# Fitting a Minibinder to a Bacterial ACT Domain-Containing Protein

A tryptophan on a loop was the most distinctive residue of this site on the target, a bacterial ACT domain-containing protein. The site also took in several strands and hydrophobic side chains from helices. The binder was a helical design of 63 residues.

Target sequence: MSVPEICVQIKNVPGQLVRVTTVLADSGLSILGMTALATGKVGWVRVIVDNSKFALEALDDYGFTVELGEAVAVQLGDEAGSIDRALRILSDEKINVDYIYNIWERDAPEAVTVLGVQSPSKVEKLLKAEGFEVVDIKA

Starting binder sequence: DKEALEKAFKIIEENAKDINSLVYEDLKKNYAYALEKGDYGFYAESFEIFLSLFLEFKKRKNQ

This is the structural model for those sequences.
Amino acid sequence: MSVPEICVQIKNVPGQLVRVTTVLADSGLSILGMTALATGKVGWVRVIVDNSKFALEALDDYGFTVELGEAVAVQLGDEAGSIDRALRILSDEKINVDYIYNIWERDAPEAVTVLGVQSPSKVEKLLKAEGFEVVDIKA
Amino acid sequence: DKEALEKAFKIIEENAKDINSLVYEDLKKNYAYALEKGDYGFYAESFEIFLSLFLEFKKRKNQ
């Protein structure tokens, strides 16, 4: 499991994302990375925090529909060859990347890329086998 | 709220060179989707959160 990821289901209306970030902030949690997508009347927030078990409990206690899942965190850098190679590996295996966002860590030289995929364990193994640094996030 | 969405994405566009190209391409896809489906407010908030995190990262990196 590369990185624990909180998935929060919300209504697709203004203000609901801010409510999620407010609960996390009021709980003393730091958001390392976040993305939000909507399909119809439902929005989905995917967030990585500095304490995923505590975040899950805090959000659940507030009344959100929340689940713990996983995503792949990988150091891709900005080198064109590395990014292209990662995309080709996933494309050759017919793996769809459903969403992409960054984790911003204090001690990292650059942002870490998070890949939302259907088969996180498969993607992790593929990228490791090709020499990519799959990052373990303490979350 | 279409104006808020367009404003947020314009700022993302202005910072594109400092954003990982995979992430930037995904932001562009989400923007196009938001315009197509009329999900202006939700995606404006999503992009504003991205900018808040991104700009804080840039600030720390420059320290």

All structures and binding effects described here were predicted by computation, and none was measured in an experiment.

At the start, the binder's third helix set Phe50, Leu53, Phe54 and Phe57 against target Trp104, while Phe42, Tyr43 and Ser46 met the strand carrying target Ala36 to Ala38. The second helix contributed Leu22, Val23 and Asp26. Each candidate was made from the best design so far and compared with it.

## Phenylalanine 50 to leucine

Changing phenylalanine 50 to leucine was predicted to be tolerated, but brought no gain and was not kept. The ring had rested on target Trp104, whereas leucine found no lasting partner. Elsewhere, binder Glu45 gained contact with target Val18, and binder Ser46 lost its hydrogen bond to target Ala36. The ring itself seemed dispensable.

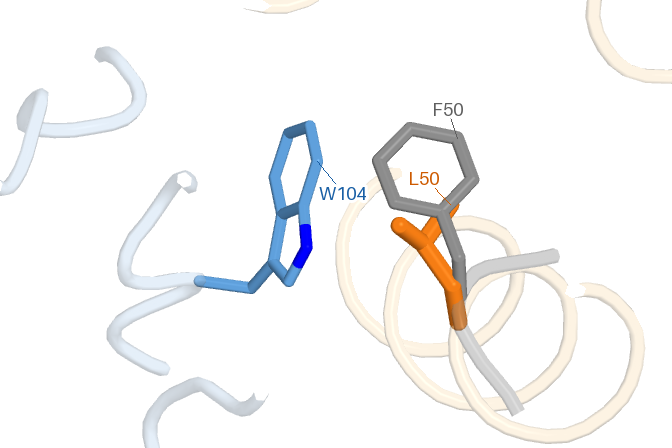
Phenylalanine 50 to leucine beside target Trp104, with the old side chain gray, the new one orange and the target residue blue. These views use one predicted model apiece and draw its polar contacts as dashes; some don't hold up in repeat predictions, and the text doesn't count them.

## Leucine 22 to valine

Predicted affinity was lower after substituting leucine 22 to valine. Leucine had nestled against target Ile83, Leu87 and Ile100, and the candidate could not be placed reliably. The shorter valine probably fell short of this hydrophobic patch.

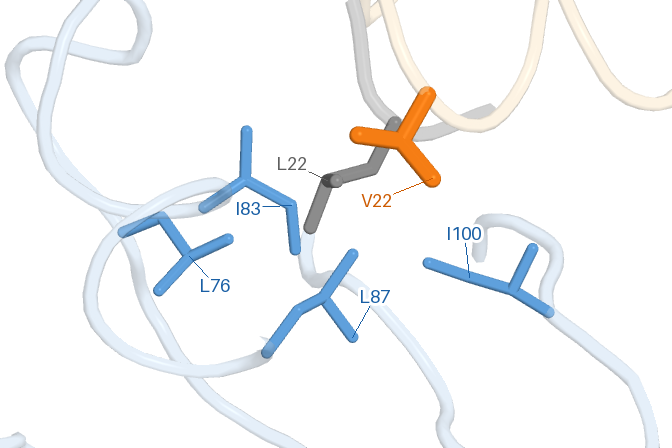
Leucine 22 to valine near target Ile83, Leu87 and Ile100.

## Leucine 53 to tyrosine and phenylalanine 57 to leucine

Together, leucine 53 to tyrosine and phenylalanine 57 to leucine were predicted to be severely damaging. Both original residues had touched target Trp104, the leucine also reaching target Ile31 and Gly33, and the phenylalanine Glu110 and Ala111. No dependable binding arrangement emerged. Crowding at 53 or lost surface at 57 might have been responsible, but the effects could not be separated.

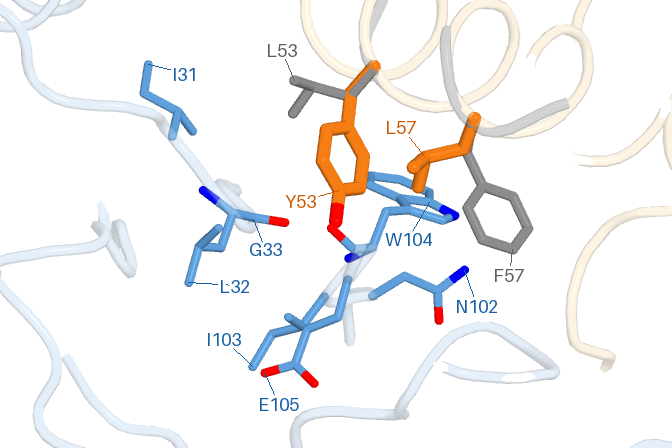
Leucine 53 to tyrosine and phenylalanine 57 to leucine, overlaid on the earlier pose near target Ile31, Gly33 and Trp104.

## Aspartate 26 to asparagine

Aspartate 26 to asparagine left predicted affinity essentially unchanged and was not adopted. Asparagine still lay against target Ile100 but lacked aspartate's hydrogen bond to that residue's backbone, suggesting that the bond contributed little.

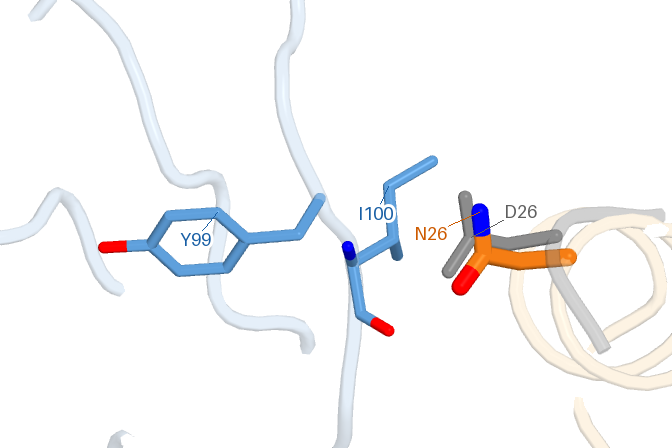
Aspartate 26 to asparagine beside target Tyr99 and Ile100.

## Arginine 60 to tyrosine

The predicted effect of arginine 60 to tyrosine, late in the third helix, was negative. Arginine had only grazed target Trp104, while tyrosine leaned on target Arg106 and hydrogen-bonded to its backbone. These added contacts did not explain the decline.

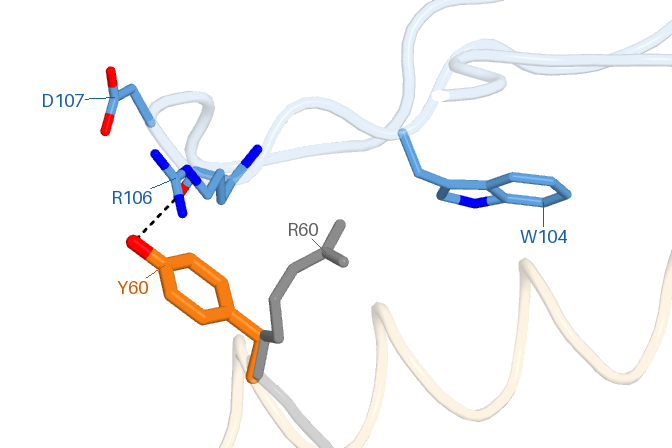
Arginine 60 to tyrosine near target Trp104, Arg106 and Asp107.

## Phenylalanine 42 to tryptophan

Substituting phenylalanine 42 to tryptophan gave lower predicted affinity. Phenylalanine had sat among target Ile10, Asn12, Leu17, Ala36, Leu37, Ala38 and Gly43. With tryptophan the binder's position became uncertain, perhaps because this largely nonpolar pocket had no room for a fused ring.

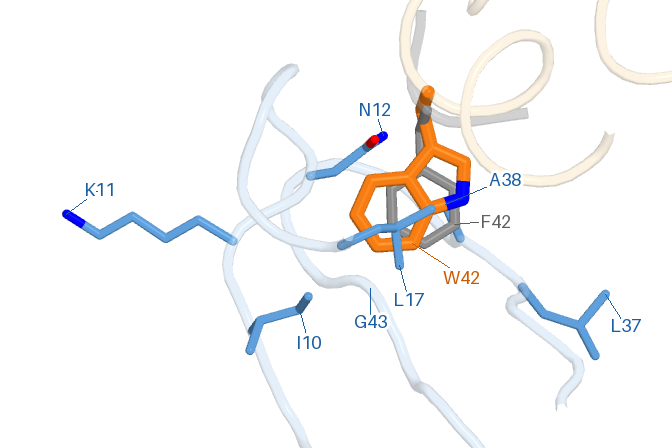
Phenylalanine 42 to tryptophan among target Ile10, Asn12, Leu17 and Leu37.

## Phenylalanine 57 to valine

Phenylalanine 57 to valine was predicted to be damaging. The ring had spanned target Trp104, Glu110 and Ala111, and no convincing complex was modelled without it. Valine, small and less suited to helices, probably could not cover that loop surface.

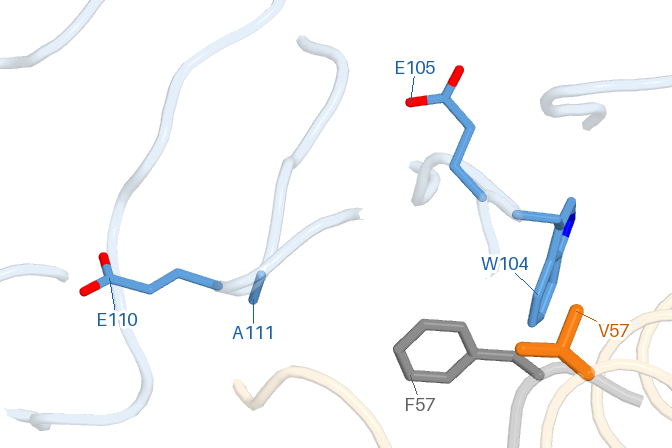
Phenylalanine 57 to valine near target Trp104, Glu110 and Ala111.

## Phenylalanine 50 to lysine

With phenylalanine 50 to lysine, predicted affinity was far lower. The ring that had met target Trp104 was gone, and the candidate had no well-defined placement. Since leucine had been tolerated without that contact, the likelier problem was a charge in nonpolar surroundings.

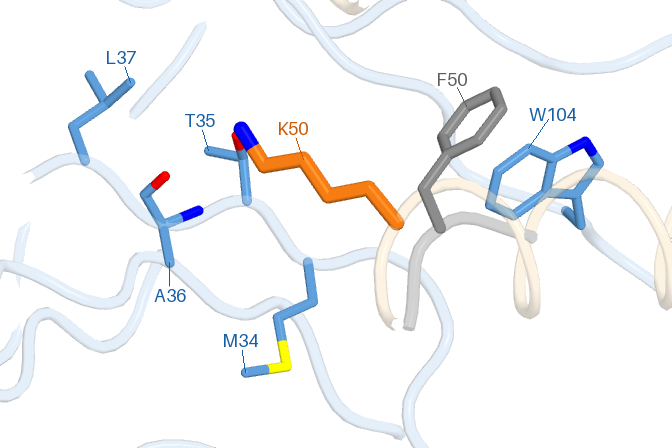
Phenylalanine 50 to lysine, superimposed on the earlier pose near target Met34, Leu37 and Trp104.

## Serine 46 to aspartate

Serine 46 to aspartate had a strongly negative predicted effect. The hydroxyl had hydrogen-bonded to the backbone of target Ala36, while aspartate's contacts could not be established. Burying a carboxylate against the strand would probably strip away its water with little compensation.

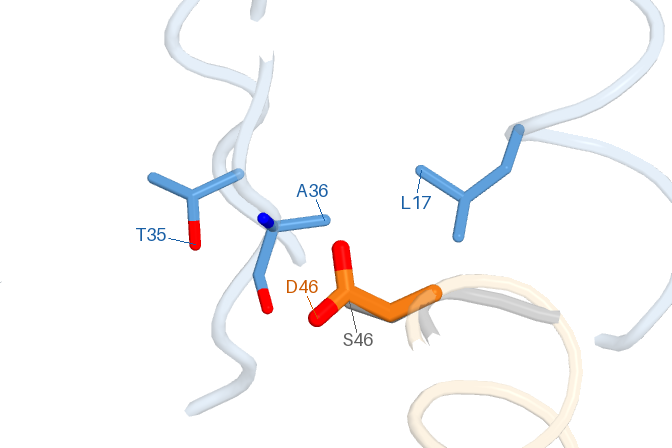
Serine 46 to aspartate, overlaid on the earlier pose beside target Leu17, Thr35 and Ala36.

## Tyrosine 43 to valine

The candidate changing tyrosine 43 to valine had lower predicted affinity. Tyrosine had pressed against target Leu37 and hydrogen-bonded to the backbone of target Ala38. Valine offered neither the reach nor the hydroxyl, which may explain why no reliable fit was found.

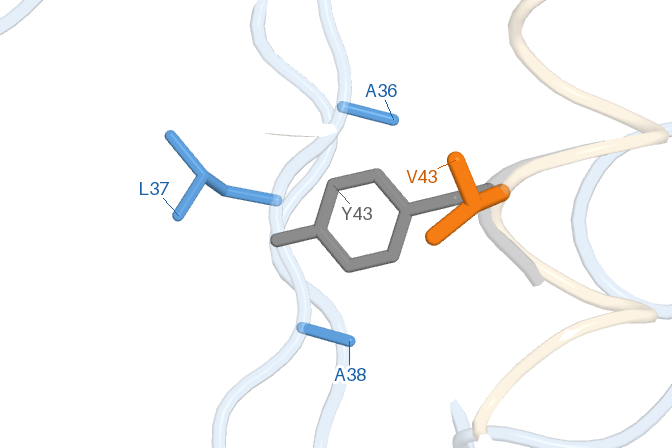
Tyrosine 43 to valine beside target Ala36, Leu37 and Ala38.

## Tyrosine 43 to aspartate

Tyrosine 43 to aspartate was predicted to be highly damaging. The binding geometry was unresolved. Aspartate presumably gave up tyrosine's hold on target Leu37 and Ala38, as valine had, and added the cost of a charge beside a hydrophobic side chain.

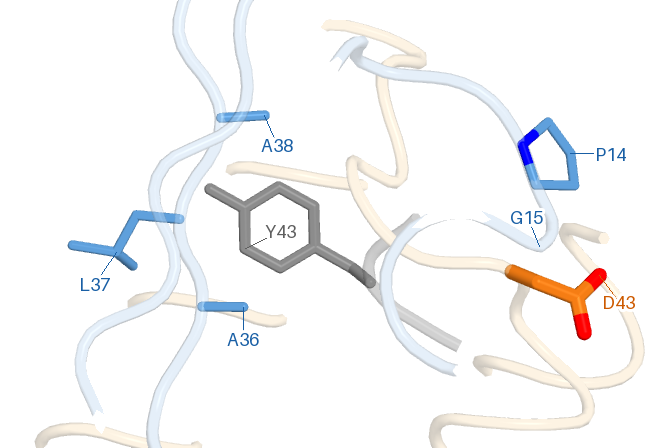
Tyrosine 43 to aspartate, superimposed on the earlier pose near target Ala36, Leu37 and Ala38.

## Aspartate 39 to threonine

In the loop before the binder's third helix, aspartate 39 to threonine had a negative predicted effect. Aspartate had hydrogen-bonded to target Asn12, and the candidate could not be positioned with confidence. Threonine may have lost that bond without supplying anything in return. The starting sequence remained the best design so far.

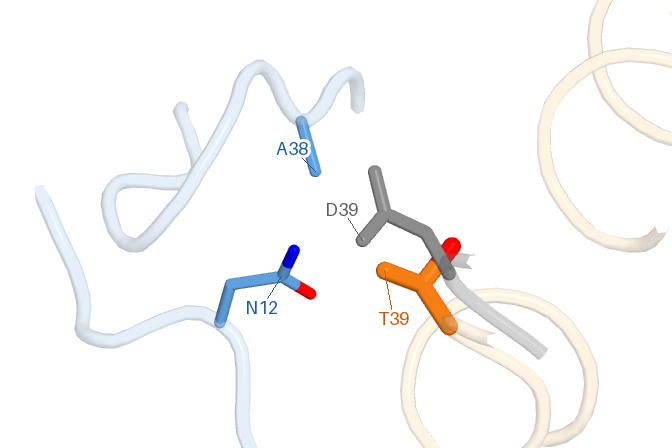
Aspartate 39 to threonine near target Asn12 and Ala38.

## Aspartate 39 to phenylalanine

Predicted affinity was higher with aspartate 39 to phenylalanine, and this candidate became the best design so far. The hydrogen bond gave way to a ring lying across target Asn12, Ala38 and Gly40, a broad contact that plausibly repaid the loss as threonine could not.

Target Ala38 also gained a backbone hydrogen bond with binder Tyr33 and packing from binder Tyr43. Binder Glu45 reached target Val18, while binder Ser46 lost its bond to target Ala36.

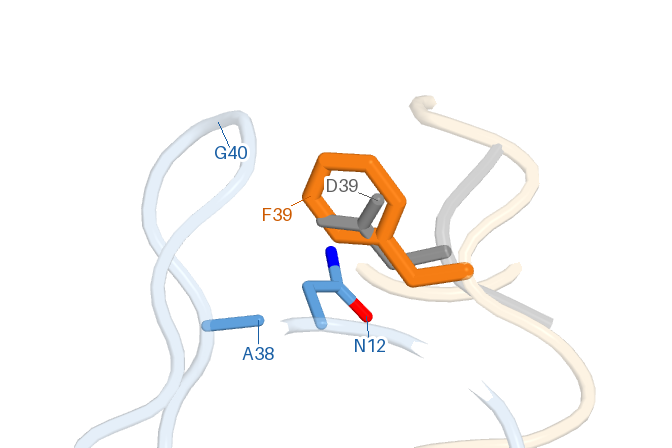
Aspartate 39 to phenylalanine beside target Asn12, Ala38 and Gly40.

## Phenylalanine 57 to tyrosine

In the design carrying Phe39, phenylalanine 57 to tyrosine was predicted to be damaging. Tyrosine kept the contact with target Trp104 but lost that with Glu110. Taken with the valine result, this suggested a position suited to a full ring without an added hydroxyl.

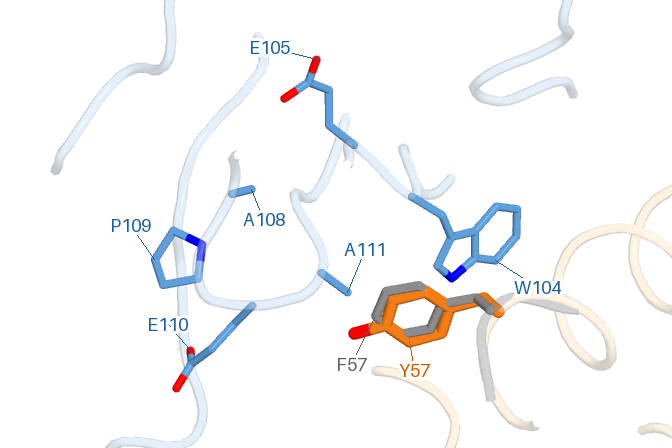
Phenylalanine 57 to tyrosine near target Trp104, Pro109 and Glu110.

## Asparagine 20 to aspartate and serine 46 to phenylalanine

Combining asparagine 20 to aspartate with serine 46 to phenylalanine was predicted to be advantageous, and both were carried forward alongside Phe39. Binder Asn20, in a loop, had merely brushed target Leu76, Gly77, Ile83, Asn102 and Thr113; aspartate retained faint contact with Asn102 and Thr113.

Binder Ser46 had by then only skimmed target Leu17 and Ala36, whereas phenylalanine covered target Met34, Thr35 and Ala36. Binder Glu45 also gained contact with target Gly15 and hydrogen bonds to the backbone of Leu17 and Val18, near the start of a helix, where free amide groups suit a carboxylate. The new ring offered a plausible explanation, but neither substitution was tested alone.

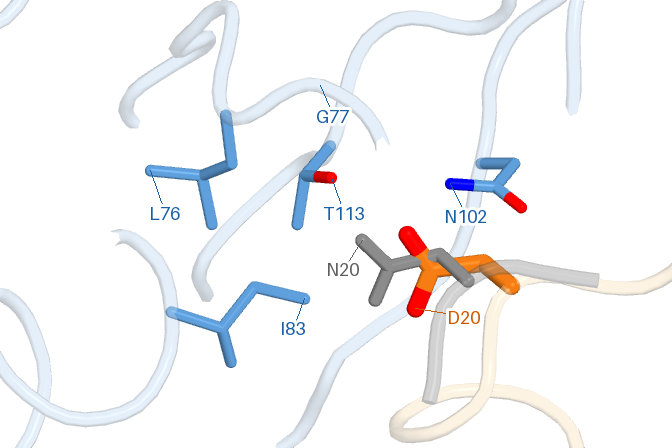
Asparagine 20 to aspartate near target Ile83, Asn102 and Thr113.

## Phenylalanine 46 to alanine and isoleucine 49 to valine

Pairing phenylalanine 46 to alanine with isoleucine 49 to valine lowered predicted affinity, and neither was kept. Alanine scarcely reached the target, and valine held target Met34 but lost isoleucine's contacts with Leu17 and Thr21. Binder Glu45 lost its newest interactions, although binder Leu53 gained contact with target Gly33. Reduced hydrophobic packing was the likely cause, with each substitution's share unknown.

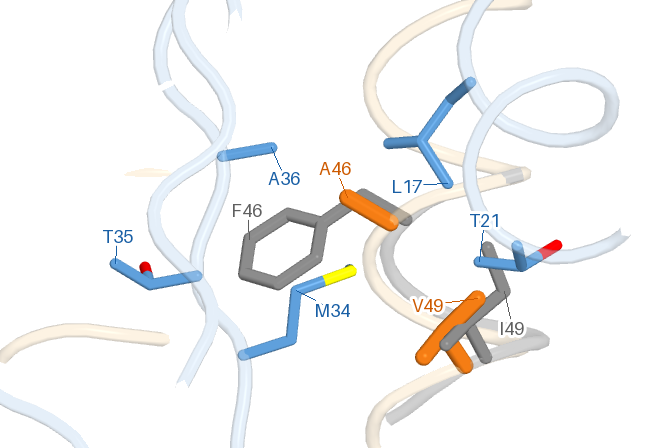
Phenylalanine 46 to alanine and isoleucine 49 to valine near target Leu17, Thr21, Met34 and Ala36.

## The resulting design

The best design overall combined asparagine 20 to aspartate, aspartate 39 to phenylalanine and serine 46 to phenylalanine. Its predicted affinity was far higher than that of the start, and its interface was modelled with confidence.

Final binder sequence: DKEALEKAFKIIEENAKDIDSLVYEDLKKNYAYALEKGFYGFYAEFFEIFLSLFLEFKKRKNQ

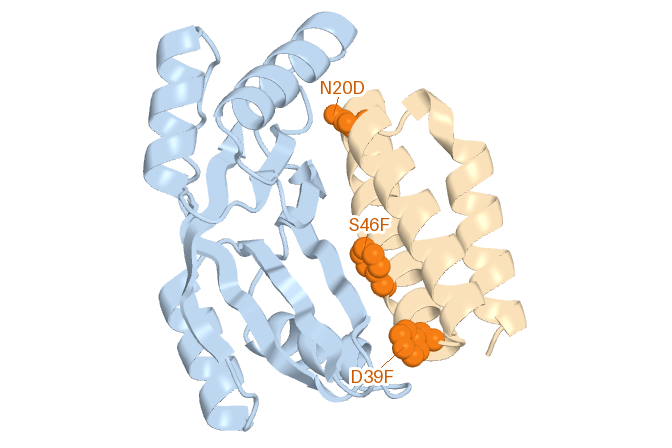
The whole final complex, with the target pale blue, the binder pale orange and side chains that differ from the start as orange spheres.

## What the target wanted from a binder

The predictions favored aromatic coverage of the target's Met34 to Ala38 strand and nearby loops, supplied by binder Phe39, Phe42, Tyr43 and Phe46. Binder Leu22 and Ile49 filled hydrophobic patches, Val23 met target Tyr101 and Asn102, and binder Phe50, Leu53, Phe54 and Phe57 gathered around target Trp104, with leucine also acceptable at 50. The final hydrogen bonds went to the target's backbone, from binder Tyr33, Tyr43 and Glu45.

On the binder, the predictions argued most strongly against aspartate at 43 or 46, lysine at 50, and tyrosine at 53 paired with leucine at 57. They also disfavored valine at 22, 43 or 57, threonine at 39, and shrinking 46 and 49 together. Extra bulk was no general remedy, as tryptophan at 42 and tyrosine at 57 or 60 showed: the predicted preference was for nonpolar side chains matched to the space available.